# Side-chain swaps in a minibinder against an ArsR family regulator

The target was a bacterial ArsR family transcriptional regulator.

Target sequence: METILTLHPEGKQGVNIARSKYDTIREFILKTLKEAGELSFADLDDLAVDSLSETFDGKVTWYIVTVKLDLEARGEIERVKGKKTQHLRLKV

Starting minibinder: QNPEEINAPEDVKNAYVEFKLQKLAMKMGMIVEVERLSKGLFRITADNGRSVEVPTSTMLELYSLGMNPGGEPEFEKRKREILRKIQ

Every structure and every effect on binding was predicted by computation, and none was measured.

## Tyr16Phe

The Tyr16Phe variant was built from the starting design and was predicted to bind far more weakly. In the binder's second helix, both rings lay against target Thr61, Trp62 and Val65, so local packing did not explain the cost of removing the hydroxyl. Elsewhere, binder Asn2 lost its hydrogen bond to target Tyr63, and binder Ala8 left target Val15. The start remained the working design.

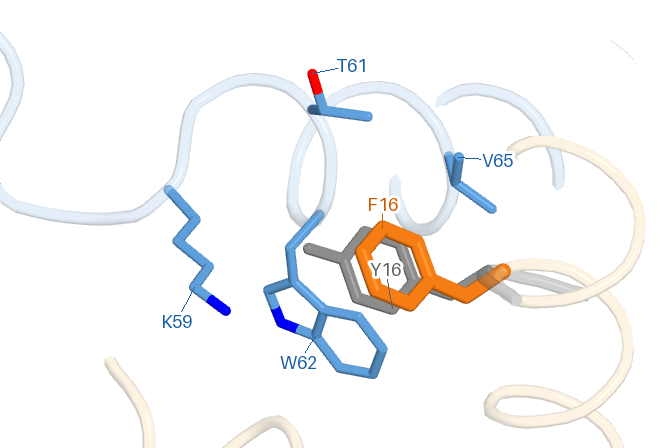
Tyr16Phe beside target Lys59, Thr61, Trp62 and Val65, with the old side chain gray, the new one orange and target residues blue. Here and below, any dashes link polar atoms that lie close in one sampled model; the text counts only contacts that most of the models share.

## Phe19Glu

As a result of Phe19Glu, much predicted affinity was lost. Binder Phe19, also in the second helix, had rested against target Phe41, Ala42, Asp45, Thr61 and Val65. The variant could not be placed reliably on the target and was dropped. A carboxylate probably suited neither this largely nonpolar patch nor the like charge of Asp45.

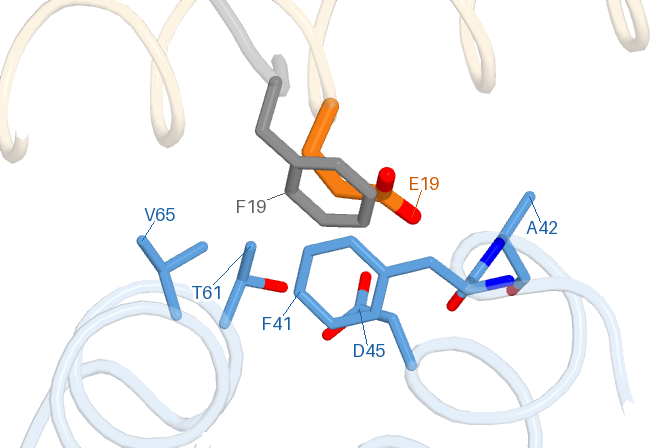
Phe19Glu with target Phe41, Ala42, Asp45, Thr61 and Val65.

## Phe19His

Versus the working design, Phe19His was predicted to be the weaker binder. Histidine kept target Phe41, Asp45 and Val65 and hydrogen-bonded to Asp45, but gave up Ala42 and Thr61. Binder Ala15 gained target Leu69, while binder Ala8 lost target Val15. The new bond apparently did not make up for a smaller, more polar ring, and phenylalanine stayed.

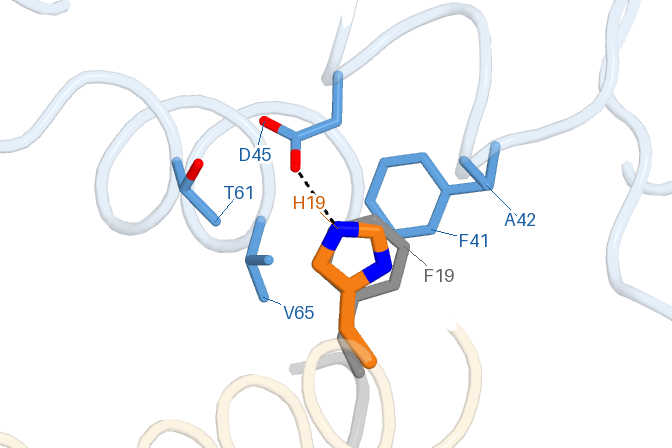
Phe19His among target Phe41, Ala42, Asp45, Thr61 and Val65.

## Glu4Tyr

The Glu4Tyr variant, built from the working design, was modelled as a far weaker binder. In the binder's first helix, Glu4 had touched target Ile17 and hydrogen-bonded to target Tyr63 and the backbone of Ala18. Tyrosine gave no trustworthy arrangement of the complex and was rejected. Its bulky ring presumably could not replace a compact hydrogen-bond acceptor.

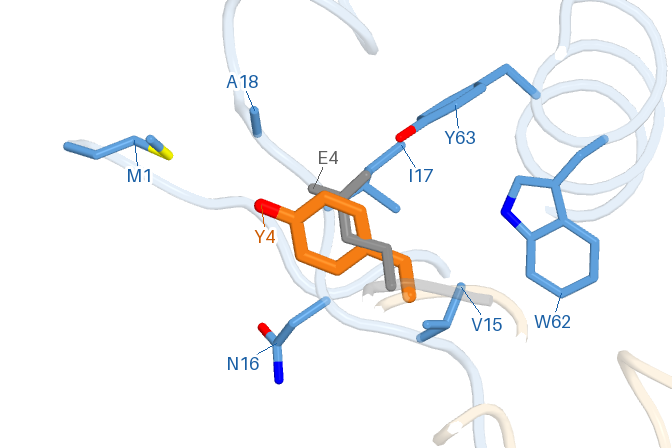
Glu4Tyr near target residues including Ile17, Ala18, Trp62 and Tyr63.

## Phe19Val

With Phe19Val, computed affinity fell sharply. Where phenylalanine had spanned the patch around target Phe41 and Val65, valine left the binder without a dependable placement and was discarded. Taken with glutamate and histidine, this suggested that the site needed a large ring as well as nonpolar character.

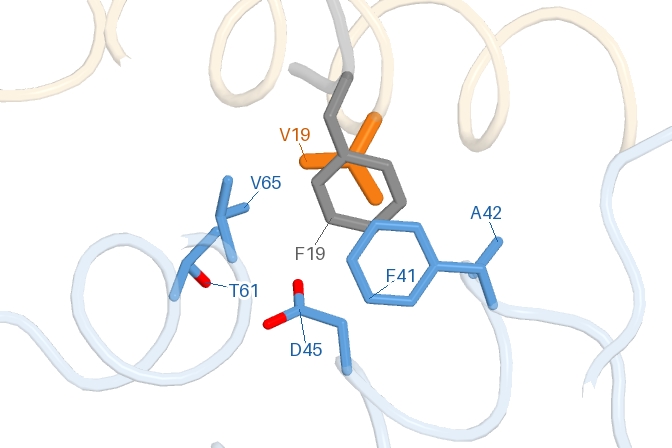
Phe19Val with target Phe41, Ala42, Asp45, Thr61 and Val65.

## Met26Val

Against the working design, Met26Val was expected to bind more weakly. Binder Met26, late in the second helix, had leaned on target Ala42, whereas valine only grazed target Thr85. Shorter reach or valine's poorer fit to a helix may have been responsible. Methionine was retained.

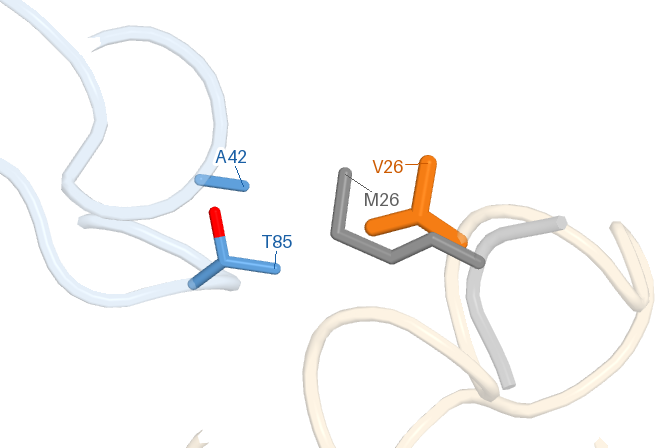
Met26Val beside target Ala42 and Thr85.

## Tyr16His

The Tyr16His variant was made from the working design and came out far weaker in the prediction. Histidine still contacted target Trp62 and Val65 and added hydrogen bonds to Thr66 and to Trp62, including its backbone, but lost Thr61. Binder Glu5 lost its salt bridge to target Lys59, while binder Ala15 gained target Leu69. The new bonds may not have repaid the cost of taking a polar ring out of water. The swap was not kept.

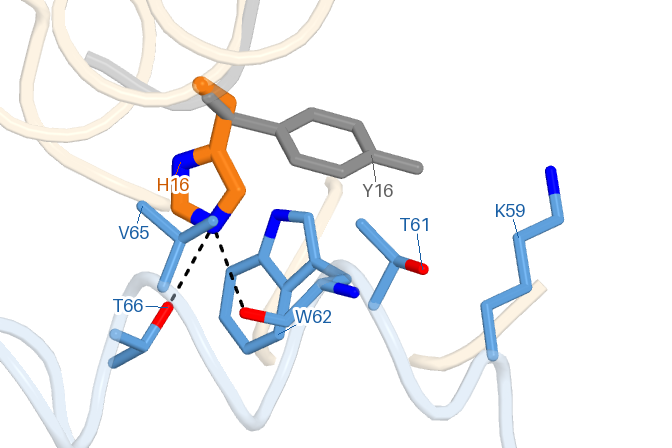
Tyr16His with target Lys59, Thr61, Trp62, Val65 and Thr66.

## Tyr63Glu

As a result of Tyr63Glu in the binder, a large amount of predicted affinity was gained. This third-helix tyrosine had only brushed target Thr61, and glutamate made no lasting target contact. Elsewhere, binder Glu5 lost its salt bridge to target Lys59 and settled against the target's own Tyr63, while binder loop residue Ile31 met target Lys84 and Thr85. The benefit therefore seemed indirect, perhaps a shift in how the binder sat. This variant became the working design.

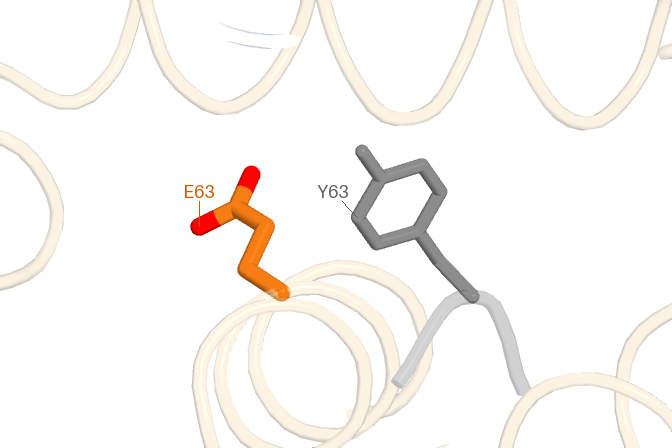
Binder Tyr63Glu, with the old binder laid onto the new pose and no target residue near enough to draw.

## Lys20Met

Versus the working design, Lys20Met was predicted to be the stronger binder. Both side chains, in the second helix, only skimmed target Thr61, although binder Met26 gained contact with target Thr85. Direct contacts explained little; removing a charge at the edge of the interface may have helped. The swap was carried forward with Tyr63Glu.

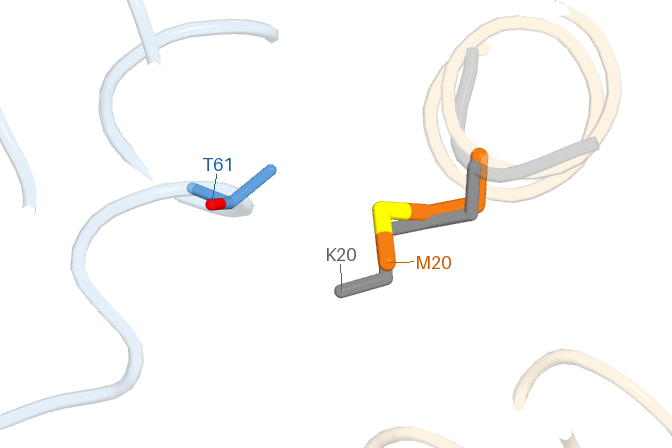
Lys20Met beside target Thr61.

## Leu24Ala

The Leu24Ala variant, built from the updated working design, was modelled as neither stronger nor weaker. Neither side chain at this second-helix position consistently reached the target, which probably explained the indifference. Leucine stayed.

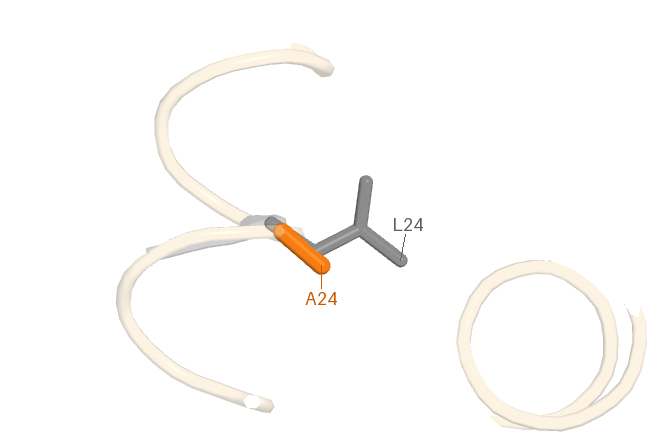
Leu24Ala, with no target residue close enough to draw.

## Glu63Lys

As a result of Glu63Lys, predicted affinity was lost. In the working design, binder Glu63 lightly touched target Trp62; lysine had no steady partner. Binder Asn2, Glu5 and Asp11 gained interactions with target Tyr63, Lys59 and Lys12, respectively. Meanwhile, binder Glu5 lost a hydrogen bond to target Tyr63, and binder Val12 and Met26 parted from target Val15 and Thr85. Glutamate's advantage over both tyrosine and lysine suggested a longer-range preference for negative charge, and it was retained.

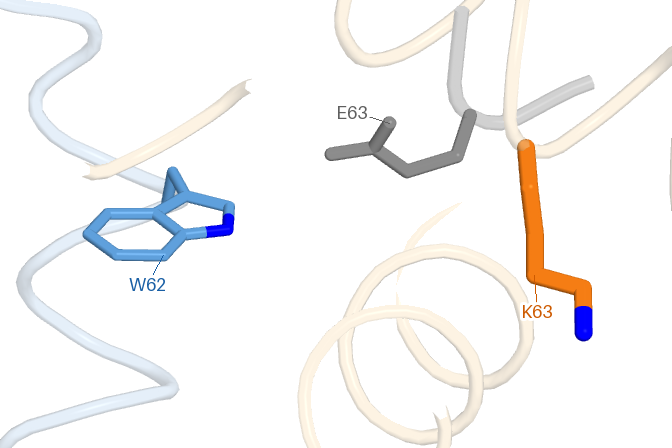
Glu63Lys near target Trp62.

## Met26Glu

Compared with the working design, Met26Glu was expected to bind equally well. Glutamate kept target Thr85 but lost Ala42, and binder Glu72 formed a salt bridge with target Lys59. That bridge may have compensated, or a long, helix-friendly side chain may have sufficed where valine had not. The working design was unchanged.

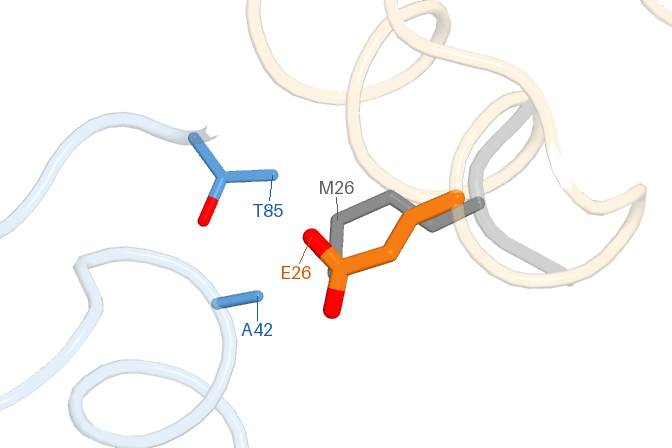
Met26Glu beside target Ala42 and Thr85.

## Tyr16Phe on the Lys20Met/Tyr63Glu background

Tyr16Phe was rebuilt from the current working design and was predicted to be neither stronger nor weaker. Phenylalanine preserved contact with target Thr61 and Trp62 and added Lys59, while binder Glu4 lost its hydrogen bond to the target Ala18 backbone. The same swap had been very costly earlier, so the hydroxyl's value apparently depended on the rest of the binder. Tyrosine stayed.

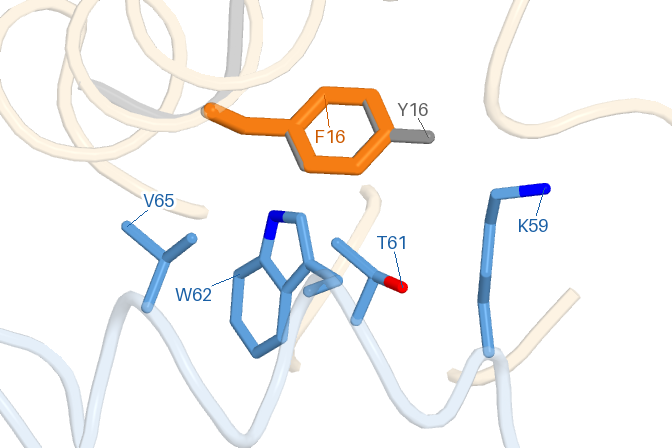
Tyr16Phe with target Lys59, Thr61, Trp62 and Val65.

## Met67Gln

With Met67Gln, computed affinity declined. Binder Met67, in the third helix, had lain against target Lys59 and Trp62. Glutamine kept only Trp62, and binder Glu5 lost its hydrogen bond to target Tyr63. A polar amide probably matched the indole and the lysine's hydrocarbon stem less well, and the swap was set aside.

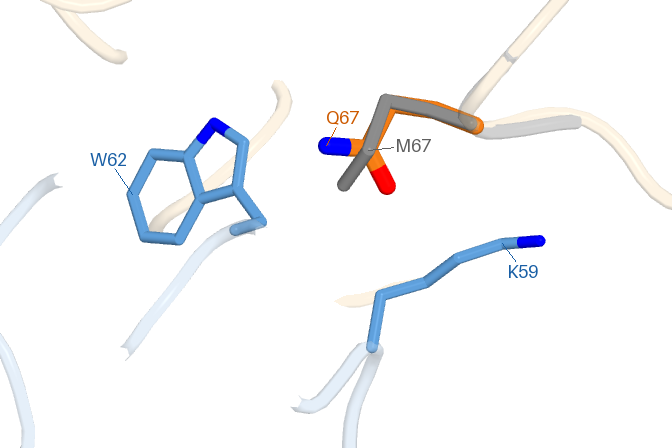
Met67Gln beside target Lys59 and Trp62.

## Asp11Thr

Versus the working design, Asp11Thr was modelled as an equally good binder. Early in the second helix, both residues contacted target Lys12, and threonine added a hydrogen bond to the target Gln13 backbone. That bond may simply have replaced one to water. Aspartate was kept.

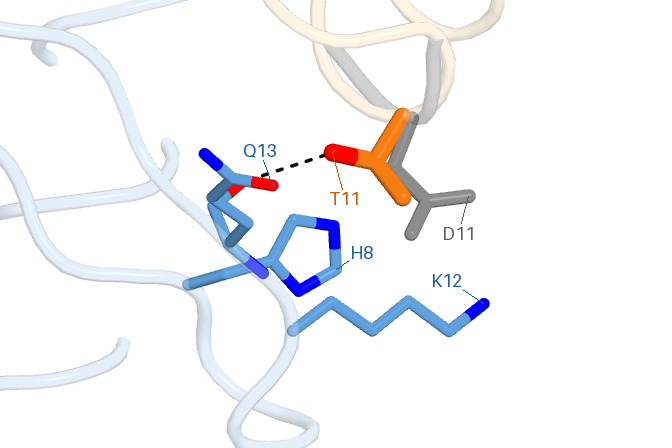
Asp11Thr with target His8, Lys12 and Gln13.

## Met67Trp

The Met67Trp variant, built from the working design, was the weaker binder in the prediction. Tryptophan held on to target Lys59 but lost Trp62, the reverse of glutamine. Flexible methionine seemed better able to touch both, and it stayed.

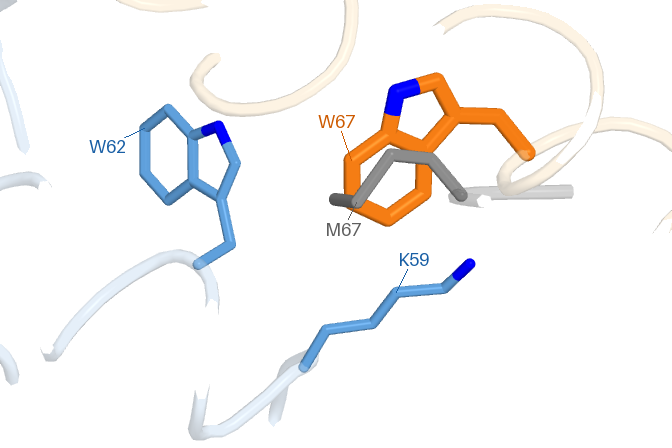
Met67Trp beside target Lys59 and Trp62.

## The final design and what the target favored

The best design was Lys20Met/Tyr63Glu, predicted to bind far more strongly than the start, with a confidently modelled interface.

Final sequence: QNPEEINAPEDVKNAYVEFMLQKLAMKMGMIVEVERLSKGLFRITADNGRSVEVPTSTMLELESLGMNPGGEPEFEKRKREILRKIQ

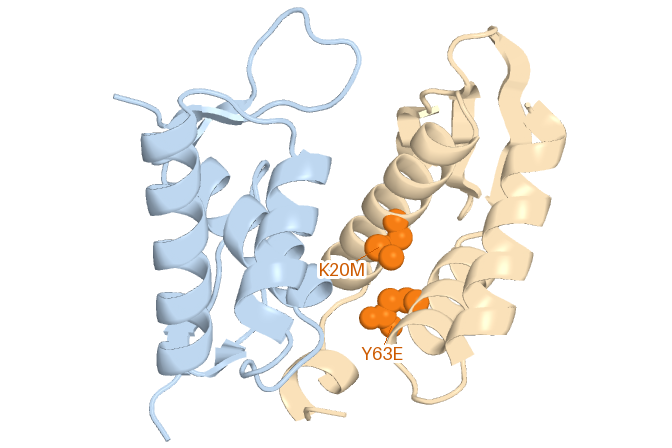
The final complex, with the target pale blue, the binder pale orange and side chains that differ from the start as orange spheres.

The predictions favored an aromatic center: binder Phe19 on the patch around target Phe41 and Val65, and binder Tyr16 against target Thr61 and Trp62. Phenylalanine served at position 16 only in the improved background. They also favored binder Glu4 for hydrogen bonds to target Ala18 and Tyr63, flexible, nonpolar Met67 across target Lys59 and Trp62, and a long side chain at binder position 26. Binder Lys23 formed salt bridges with target Asp45 and Asp46, but was never varied.

Both predicted gains came from the margins, with glutamate at binder position 63 and methionine at 20, neither making much direct contact. The binder swaps to avoid were smaller or polar residues at 19, histidine at 16, tyrosine at 4, valine at 26, lysine at 63, and glutamine or tryptophan at 67. At the aromatic center, the predictions favored keeping the broad rings over trading them for extra hydrogen bonds.